Scientist: The target's only tryptophan sits in a helix near its N-terminus, within the site this nanobody covers. The target is an HTH arsR-type domain-containing protein from an FCB group bacterium.

Target sequence: MDERQDWMETEEELAGVFQALSDPLRLRFLELLPKEKIREPISVCDLAKRLGVSQPNASHHLKILRSAGLIRCHKQGGCSYYQVDSDQVNTAMRHMEARLETV

Starting nanobody, numbered sequentially along the chain: QVQLQESGGGLVQAGGSLRLSCAASGRTSSIIAMGWFRQAPGKEREFVAAIKYLGNKTNYADSVKGRFTISRDNAKNTVYLQMNSLKPEDTAVYYCAAGSSFSEDRLPDYWGQGTQVTVSS

The two are predicted to dock like this:
């Protein structure tokens, strides 16, 4: 098997990021989540309460964002908290722009 | 226009370790993946390891899995190849490679000059 083609980003990988972004509630999660490293934990319960949705619904959306690499879970002092991975968001936008720079 | 500079090659005894570095300069914002290839005398250049910037996803040739680790420093536009448990068959010139856009064949657009790694028995 020629491994050279497996090392470059695929259309499916980039499309997965945009699929994760294509939901109004997930956009609101990204707006509310901290973009810098923080010391205070924020839980699924806190996020769900803030947005007026159930905890299972919030957890579902956070899993989608996390699986796409757009947010990180960080444990501090026995607590879990979530943070936007701004580098990865910006990388996805830059890579879309790069795909449009042809000819 | 991207320039790649490797460093960290040398001579090491079997079982030893080396850490290769590759610094990218120029229009580095166009880079979407970086990796390492190697070429032993009389052989074709072969894939070793790569890291995709989106997701920081890594991929390794089977021959190096578990022994080599690729990593990246976003702030420095630098990738590293940590090579542990080296074997004589790892002896080769190691080339840094970078991809800056999709091409029809999805091959690296840029190559470094190469750094020699020699593993003695």
């Amino acid at each position: 098997m020629d491994e050279r083609q497996d090392w470059m980003e695929t259309e499916e990988e980039l499309a997965g990021v945009f699929q994760a972004l294509s939901d109004p509630l997930r956009l609101r999660f990204l707006e509310l989540l901290p973009k810098e490293k923080i010391r205070e934990p924020i839980s699924v319960c806190d996020l769900a309460k803030r947005l007026g949705v159930s905890q299972p619904n919030a957890s579902h959306h956070l899993k989608i964002l996390r699986s796409a690499g757009l947010i990180r879970c960080h444990k501090q002092g026995g607590c879990s908290y979530y943070q936007v991975d701004s580098d990865q968001v910006n990388t996805a936008m830059r890579h879309m722009e790069a795909r449009l720079e042809t000819v | 226009q991207v320039q790649l500079q490797e460093s960290g090659g040398g001579l090491v005894q079997a079982g030893g370790s080396l850490r290769l570095s590759c610094a990218a300069s120029g229009r580095t914002s166009s880079i979407i993946a970086m990796g390492w290839f190697r070429q032993a005398p009389g052989k074709e250049r072969e894939f070793v390891a790569a890291i995709k910037y989106l997701g920081n996803k890594t991929n390794y040739a089977d021959s190096v899995k578990g022994r080599f680790t690729i990593s990246r420093d976003n702030a420095k536009n630098t990738v590293y190849l940590q090579m542990n448990s080296l074997k004589p068959e790892d002896t080769a010139v190691y080339y840094c490679a970078a991809g800056s856009s999709f091409s029809e064949d999805r091959l690296p657009d840029y190559w470094g000059q190469g750094t020699q790694v020699t593993v003695s028995s």

Colleague: Every structure and binding outcome here is computed, not measured. That tryptophan, W7, initially lies against the binder's A33, F47, A50, K52 and P108.

Scientist: In the binder's CDR2, K57 forms a salt bridge with target E13. Does K57→H bind better or worse?

Colleague: About the same, by prediction, so we keep the starting design. Histidine still touches E13 and hydrogen-bonds to it, which may compensate for the lost bridge.

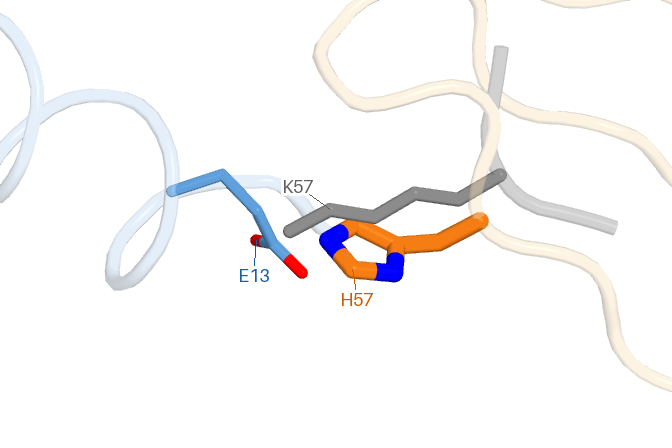
K57→H beside E13, with the old side chain gray, the new one orange and target residues blue. Here and below, any dashes link polar atoms that lie close in one sampled model; some don't hold up in repeat predictions, and the text doesn't count them.

Scientist: CDR1's S30 grazes target R94. In CDR3, R106 contacts target M8 and pairs with E11, while L107 meets R4. Is it true that S30→F, R106→E and L107→F together weaken binding?

Colleague: Yes, predicted binding is far poorer, and the mutant has no dependable placement. Glutamate might repel E11, but three replacements share the blame.

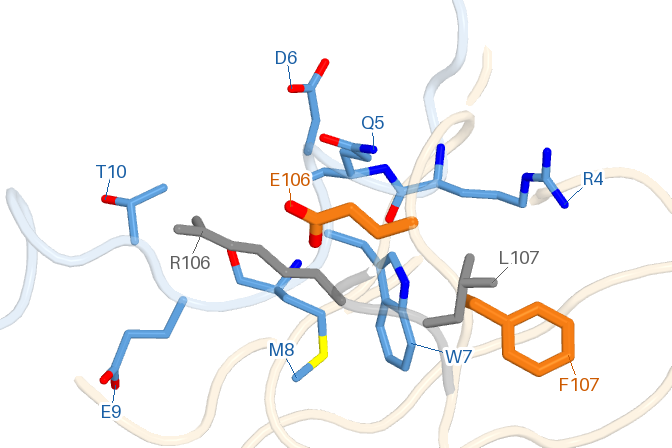
R106→E and L107→F, overlaid on the earlier pose, near target R4, W7 and M8.

Scientist: CDR1's A33 rests against target W7. How does S30→R with A33→I affect recognition?

Colleague: Predicted recognition suffers. The binding geometry is uncertain, so contacts cannot say why.

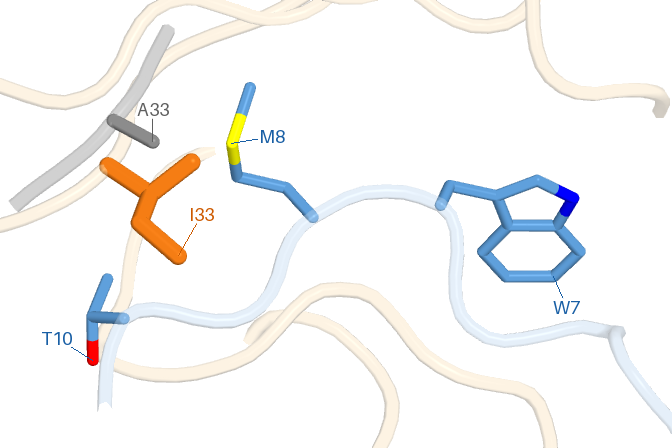
A33→I near target W7, M8 and T10.

Scientist: The backbone of CDR2's Y53 hydrogen-bonds to target Q88, and CDR3's D105 has no consistent partner. Is combining A33→I, Y53→L and D105→R deleterious?

Colleague: Yes, in the prediction. Again no reliable arrangement emerges, and no replacement can be singled out.

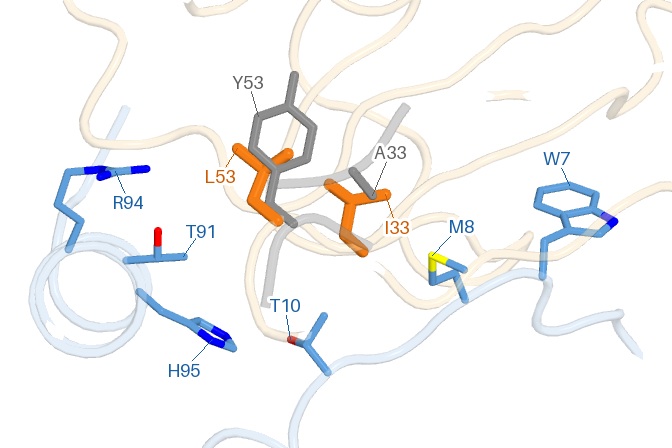
Y53→L and A33→I with target W7, T91 and H95.

Scientist: CDR2's G55 also bonds to target Q88 through its backbone. Is G55→K with D105→R an improvement?

Colleague: Yes, a predicted improvement, and it becomes the current lead. K55 keeps that bond, lies against target E13 and A68, and hydrogen-bonds to the backbone of S67. R105 finds no regular partner, so the lysine's reach is the likelier explanation, though neither is tested alone.

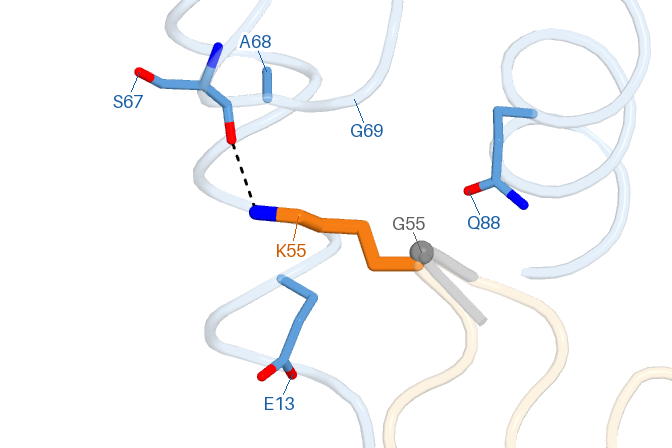
G55→K among target E13, S67, A68 and Q88.

Scientist: Besides those K55 contacts, the current lead has K57 paired with target E13, and CDR3's F102 against M8, A98 and R99. Is a mutant with K55→L, K57→R and F102→V better or worse?

Colleague: Much worse; predicted binding drops sharply. Arginine preserves the E13 bridge, but leucine loses S67 and A68, and valine only skims the target. Those losses probably account for it.

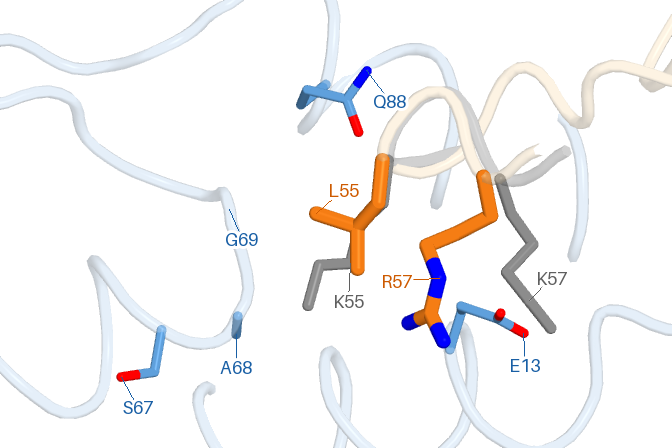
K55→L and K57→R near target E13, S67 and A68.

Scientist: Take Y53→N, at the backbone bond to target Q88, with K57→L, at the E13 bridge. Am I right to suspect poorer binding?

Colleague: Yes, far poorer in the model. N53 loses the Q88 bond, and L57 touches E13 without pairing with it. Unlike histidine, leucine offers no side-chain hydrogen bond in exchange, which may contribute.

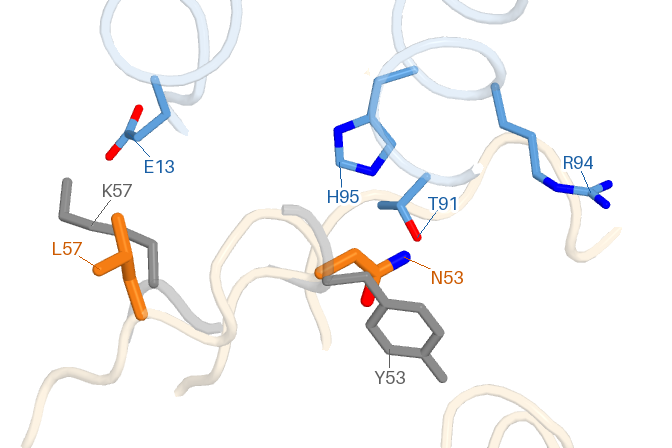
Y53→N and K57→L with target E13, T91 and H95.

Scientist: CDR3's S101 brushes target M8, A98 and E101, and L107 now just grazes W7. What do K57→R, S101→G and L107→Y do to recognition?

Colleague: It is expected to suffer. All three make only glancing contact, the bridge from position 57 disappears, and binder R105 approaches the like-charged target R99. Arginine kept that bridge earlier, so its surroundings seem to matter.

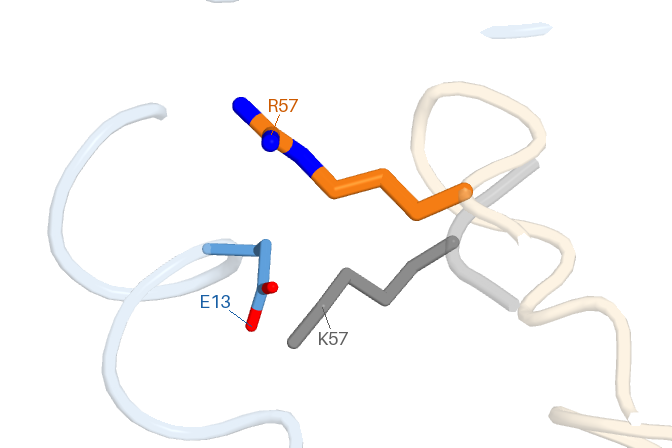
K57→R beside target E13.

Scientist: CDR2's L54 nestles among target E13, L14, T91 and A92, while CDR3's G99 lightly touches W7 and M8. Is L54→F with G99→R deleterious?

Colleague: Severely, by prediction, with no trustworthy pose. Either larger side chain might crowd the interface.

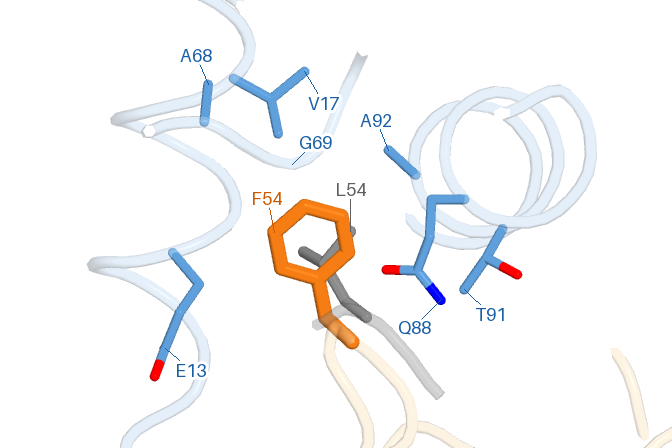
L54→F among target E13, V17, T91 and A92.

Scientist: CDR3's S100 skims target M8, A98 and E101. Does S100→F improve on the current lead?

Colleague: No, it is a predicted step backward. The ring only grazes M8, A98 and T102, apparently finding nowhere to settle in this pose. Binder I32 also loses its contact with target R94.

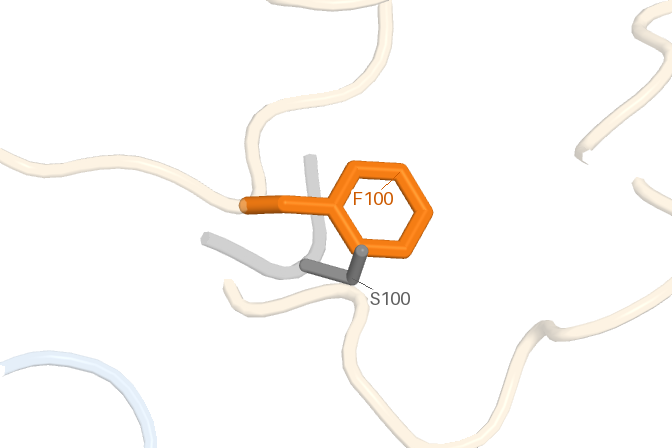
S100→F, with no target residue close enough to draw.

Scientist: In the current lead, S30 has no stable contact, A33 brushes target W7 and M8, and L107 grazes W7. Would a mutant with S30→R, A33→I and L107→P hold the target more tightly or more loosely?

Colleague: More tightly; predicted binding improves, and this becomes the current lead. The binder shifts, R30 forms a salt bridge with target E101, and I33 sits against W7 and T10. P107 has no lasting contact. The first two replacements fared poorly on the starting design, so their value may depend on the proline, on K55 and R105, or on both changes.

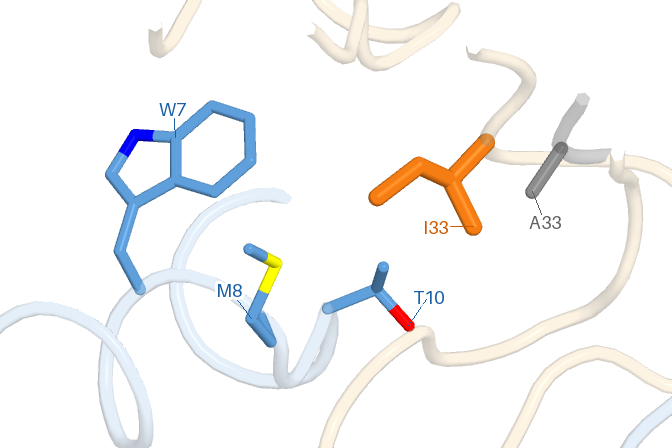
A33→I near target W7, M8 and T10.

Scientist: CDR1's I32 now lies against target T10 and H95. Is it true that I32→G binds more poorly?

Colleague: Yes, the prediction agrees. Glycine makes a backbone hydrogen bond to H95, but that apparently cannot replace the branched side chain's close fit.

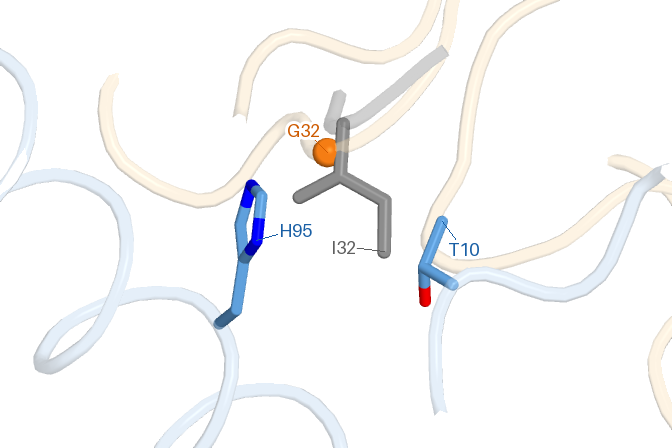
I32→G beside target T10 and H95.

Scientist: CDR1's T28 has no regular partner, and L54 still occupies the patch around target L14 and A92. How does T28→Y with L54→G affect recognition?

Colleague: Modelled recognition suffers badly, and the placement is unreliable. Emptying that hydrophobic patch is a plausible cause, although the tyrosine cannot be excluded.

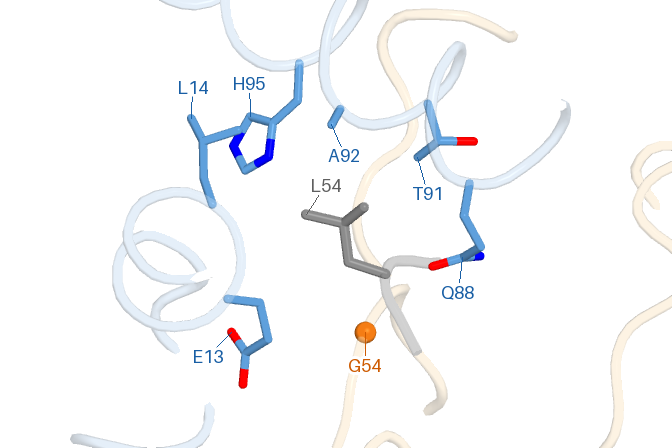
L54→G, overlaid on the earlier pose, among target E13, L14, T91 and A92.

Scientist: S100's backbone now bonds to target T10, S101 bonds to E9 and M8's backbone, and R106 pairs with E9 and E11 while lying near R99. Are S100→L, S101→P and R106→N deleterious together?

Colleague: Yes, they are predicted to be. The binder moves and those bonds vanish. Proline meets A98 and R99, while the other two make faint contact. Losing polar partners for the acidic stretch probably outweighs that gain.

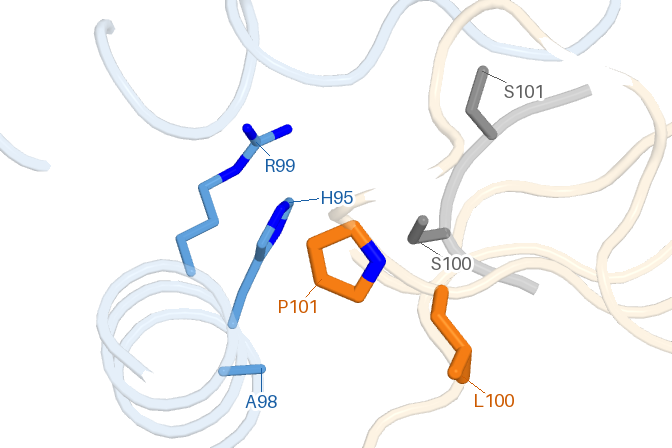
S101→P and S100→L near target H95, A98 and R99, with the old binder overlaid on the new pose.

Scientist: CDR3's S103 touches and hydrogen-bonds to target E9. Is S103→Q an improvement?

Colleague: No, a large predicted step backward. The pose changes, glutamine lies against D6 instead, and binder I33 leaves W7. Polarity alone seems insufficient here: serine's short reach may be what suits E9.

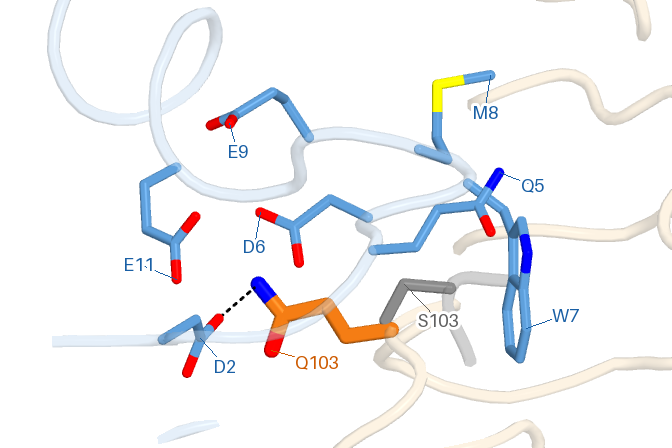
S103→Q near target D6, W7 and E9.

Scientist: With S100's backbone bonded to target T10 in the current lead, does S100→F bind better or worse?

Colleague: Better, by prediction, and it is carried forward. F100 keeps that bond and settles against target H95, A98 and R99. Binder R30 also gains a bond to A98's backbone. The same replacement hurt earlier, so the shifted pose presumably gives the ring a surface it previously lacked.

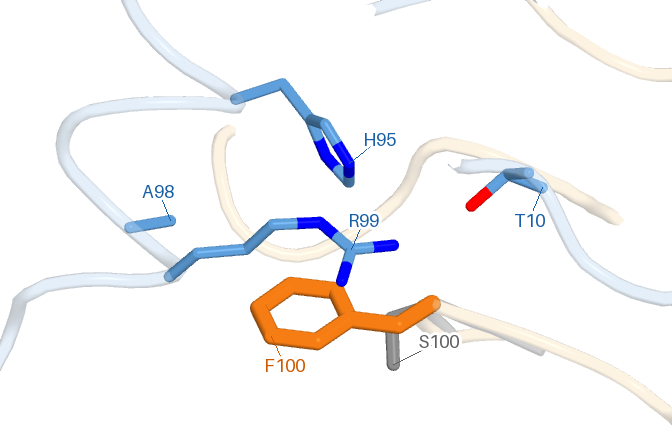
S100→F with target T10, H95, A98 and R99.

Scientist: I33 contacts target W7 and T10, L54 fills the L14 patch, and S103 bonds to E9. Do I33→N, L54→A and S103→R weaken binding?

Colleague: Yes, greatly, according to the model, which finds no convincing arrangement. Two hydrophobic contacts and a short hydrogen bond are disturbed at once, and any could be responsible.

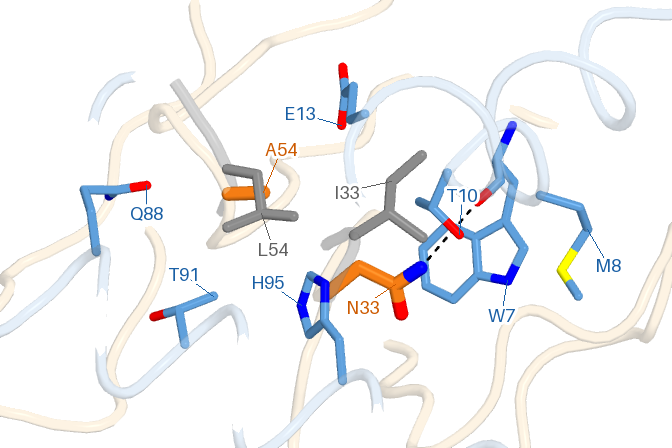
L54→A and I33→N with target W7, T10, E13 and T91.

Scientist: R30 holds target A98 and E101, and S101 bonds to M8 and E9. CDR2's K52 bonds to the backbones of W7 and E9 and pairs with E13. What do R30→I, K52→L and S101→Y do to recognition?

Colleague: It suffers in the prediction, and the binder shifts. I30 loses steady contact, Y101 only brushes R99, and L52 touches M8, T10 and E13 without polar bonds. The E101 bridge from binder R27 goes too. Losing this polar network is the likely cause.

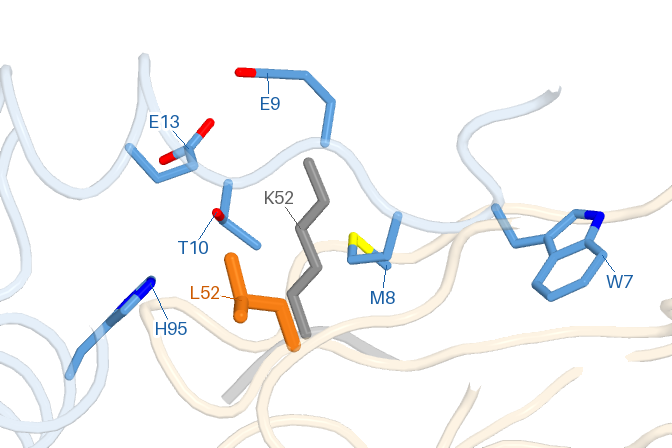
K52→L among target W7, M8, E9, T10 and E13.

Scientist: Which design comes out best overall?

Colleague: The one carrying S30→R, A33→I, G55→K, S100→F, D105→R and L107→P. It is predicted to bind far better than the start, with a confidently modelled interface.

Final sequence: QVQLQESGGGLVQAGGSLRLSCAASGRTSRIIIMGWFRQAPGKEREFVAAIKYLKNKTNYADSVKGRFTISRDNAKNTVYLQMNSLKPEDTAVYYCAAGFSFSERRPPDYWGQGTQVTVSS

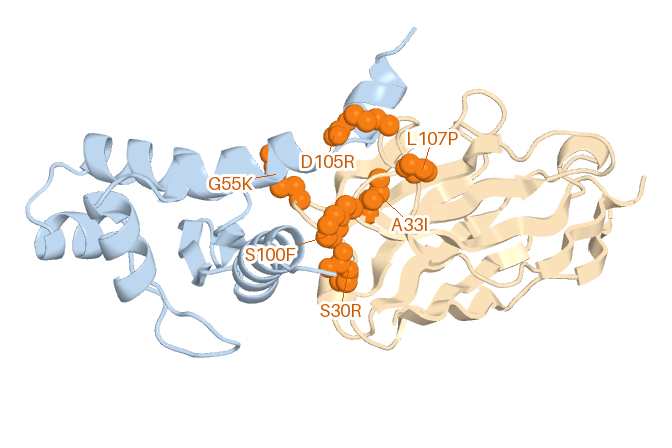
The final complex, with the target pale blue, the binder pale orange and side chains that differ from the start as orange spheres.

Scientist: What does this target want from a binder?

Colleague: The predictions favor hydrophobic side chains fitted to its helices: binder I33 against W7 and T10, I32 against T10 and H95, L54 against L14 and A92, and, in the shifted pose, F100 against H95, A98 and R99.

They also favor positive partners for its glutamates: binder K52 and K57 for E13, R105 for E9 and E11, and R27 and R30 for E101. K55 reaches the target's S67 backbone, while small serines at 101 and 103 hydrogen-bond to E9.

Avoid stripping the side chain from 32 or lengthening the one at 103. Resizing L54 or exchanging the lysines for leucine also looks risky, though that evidence comes from combined replacements. Judge added bulk in the pose at hand, since the same ring at 100 is predicted to hurt in one and help in another.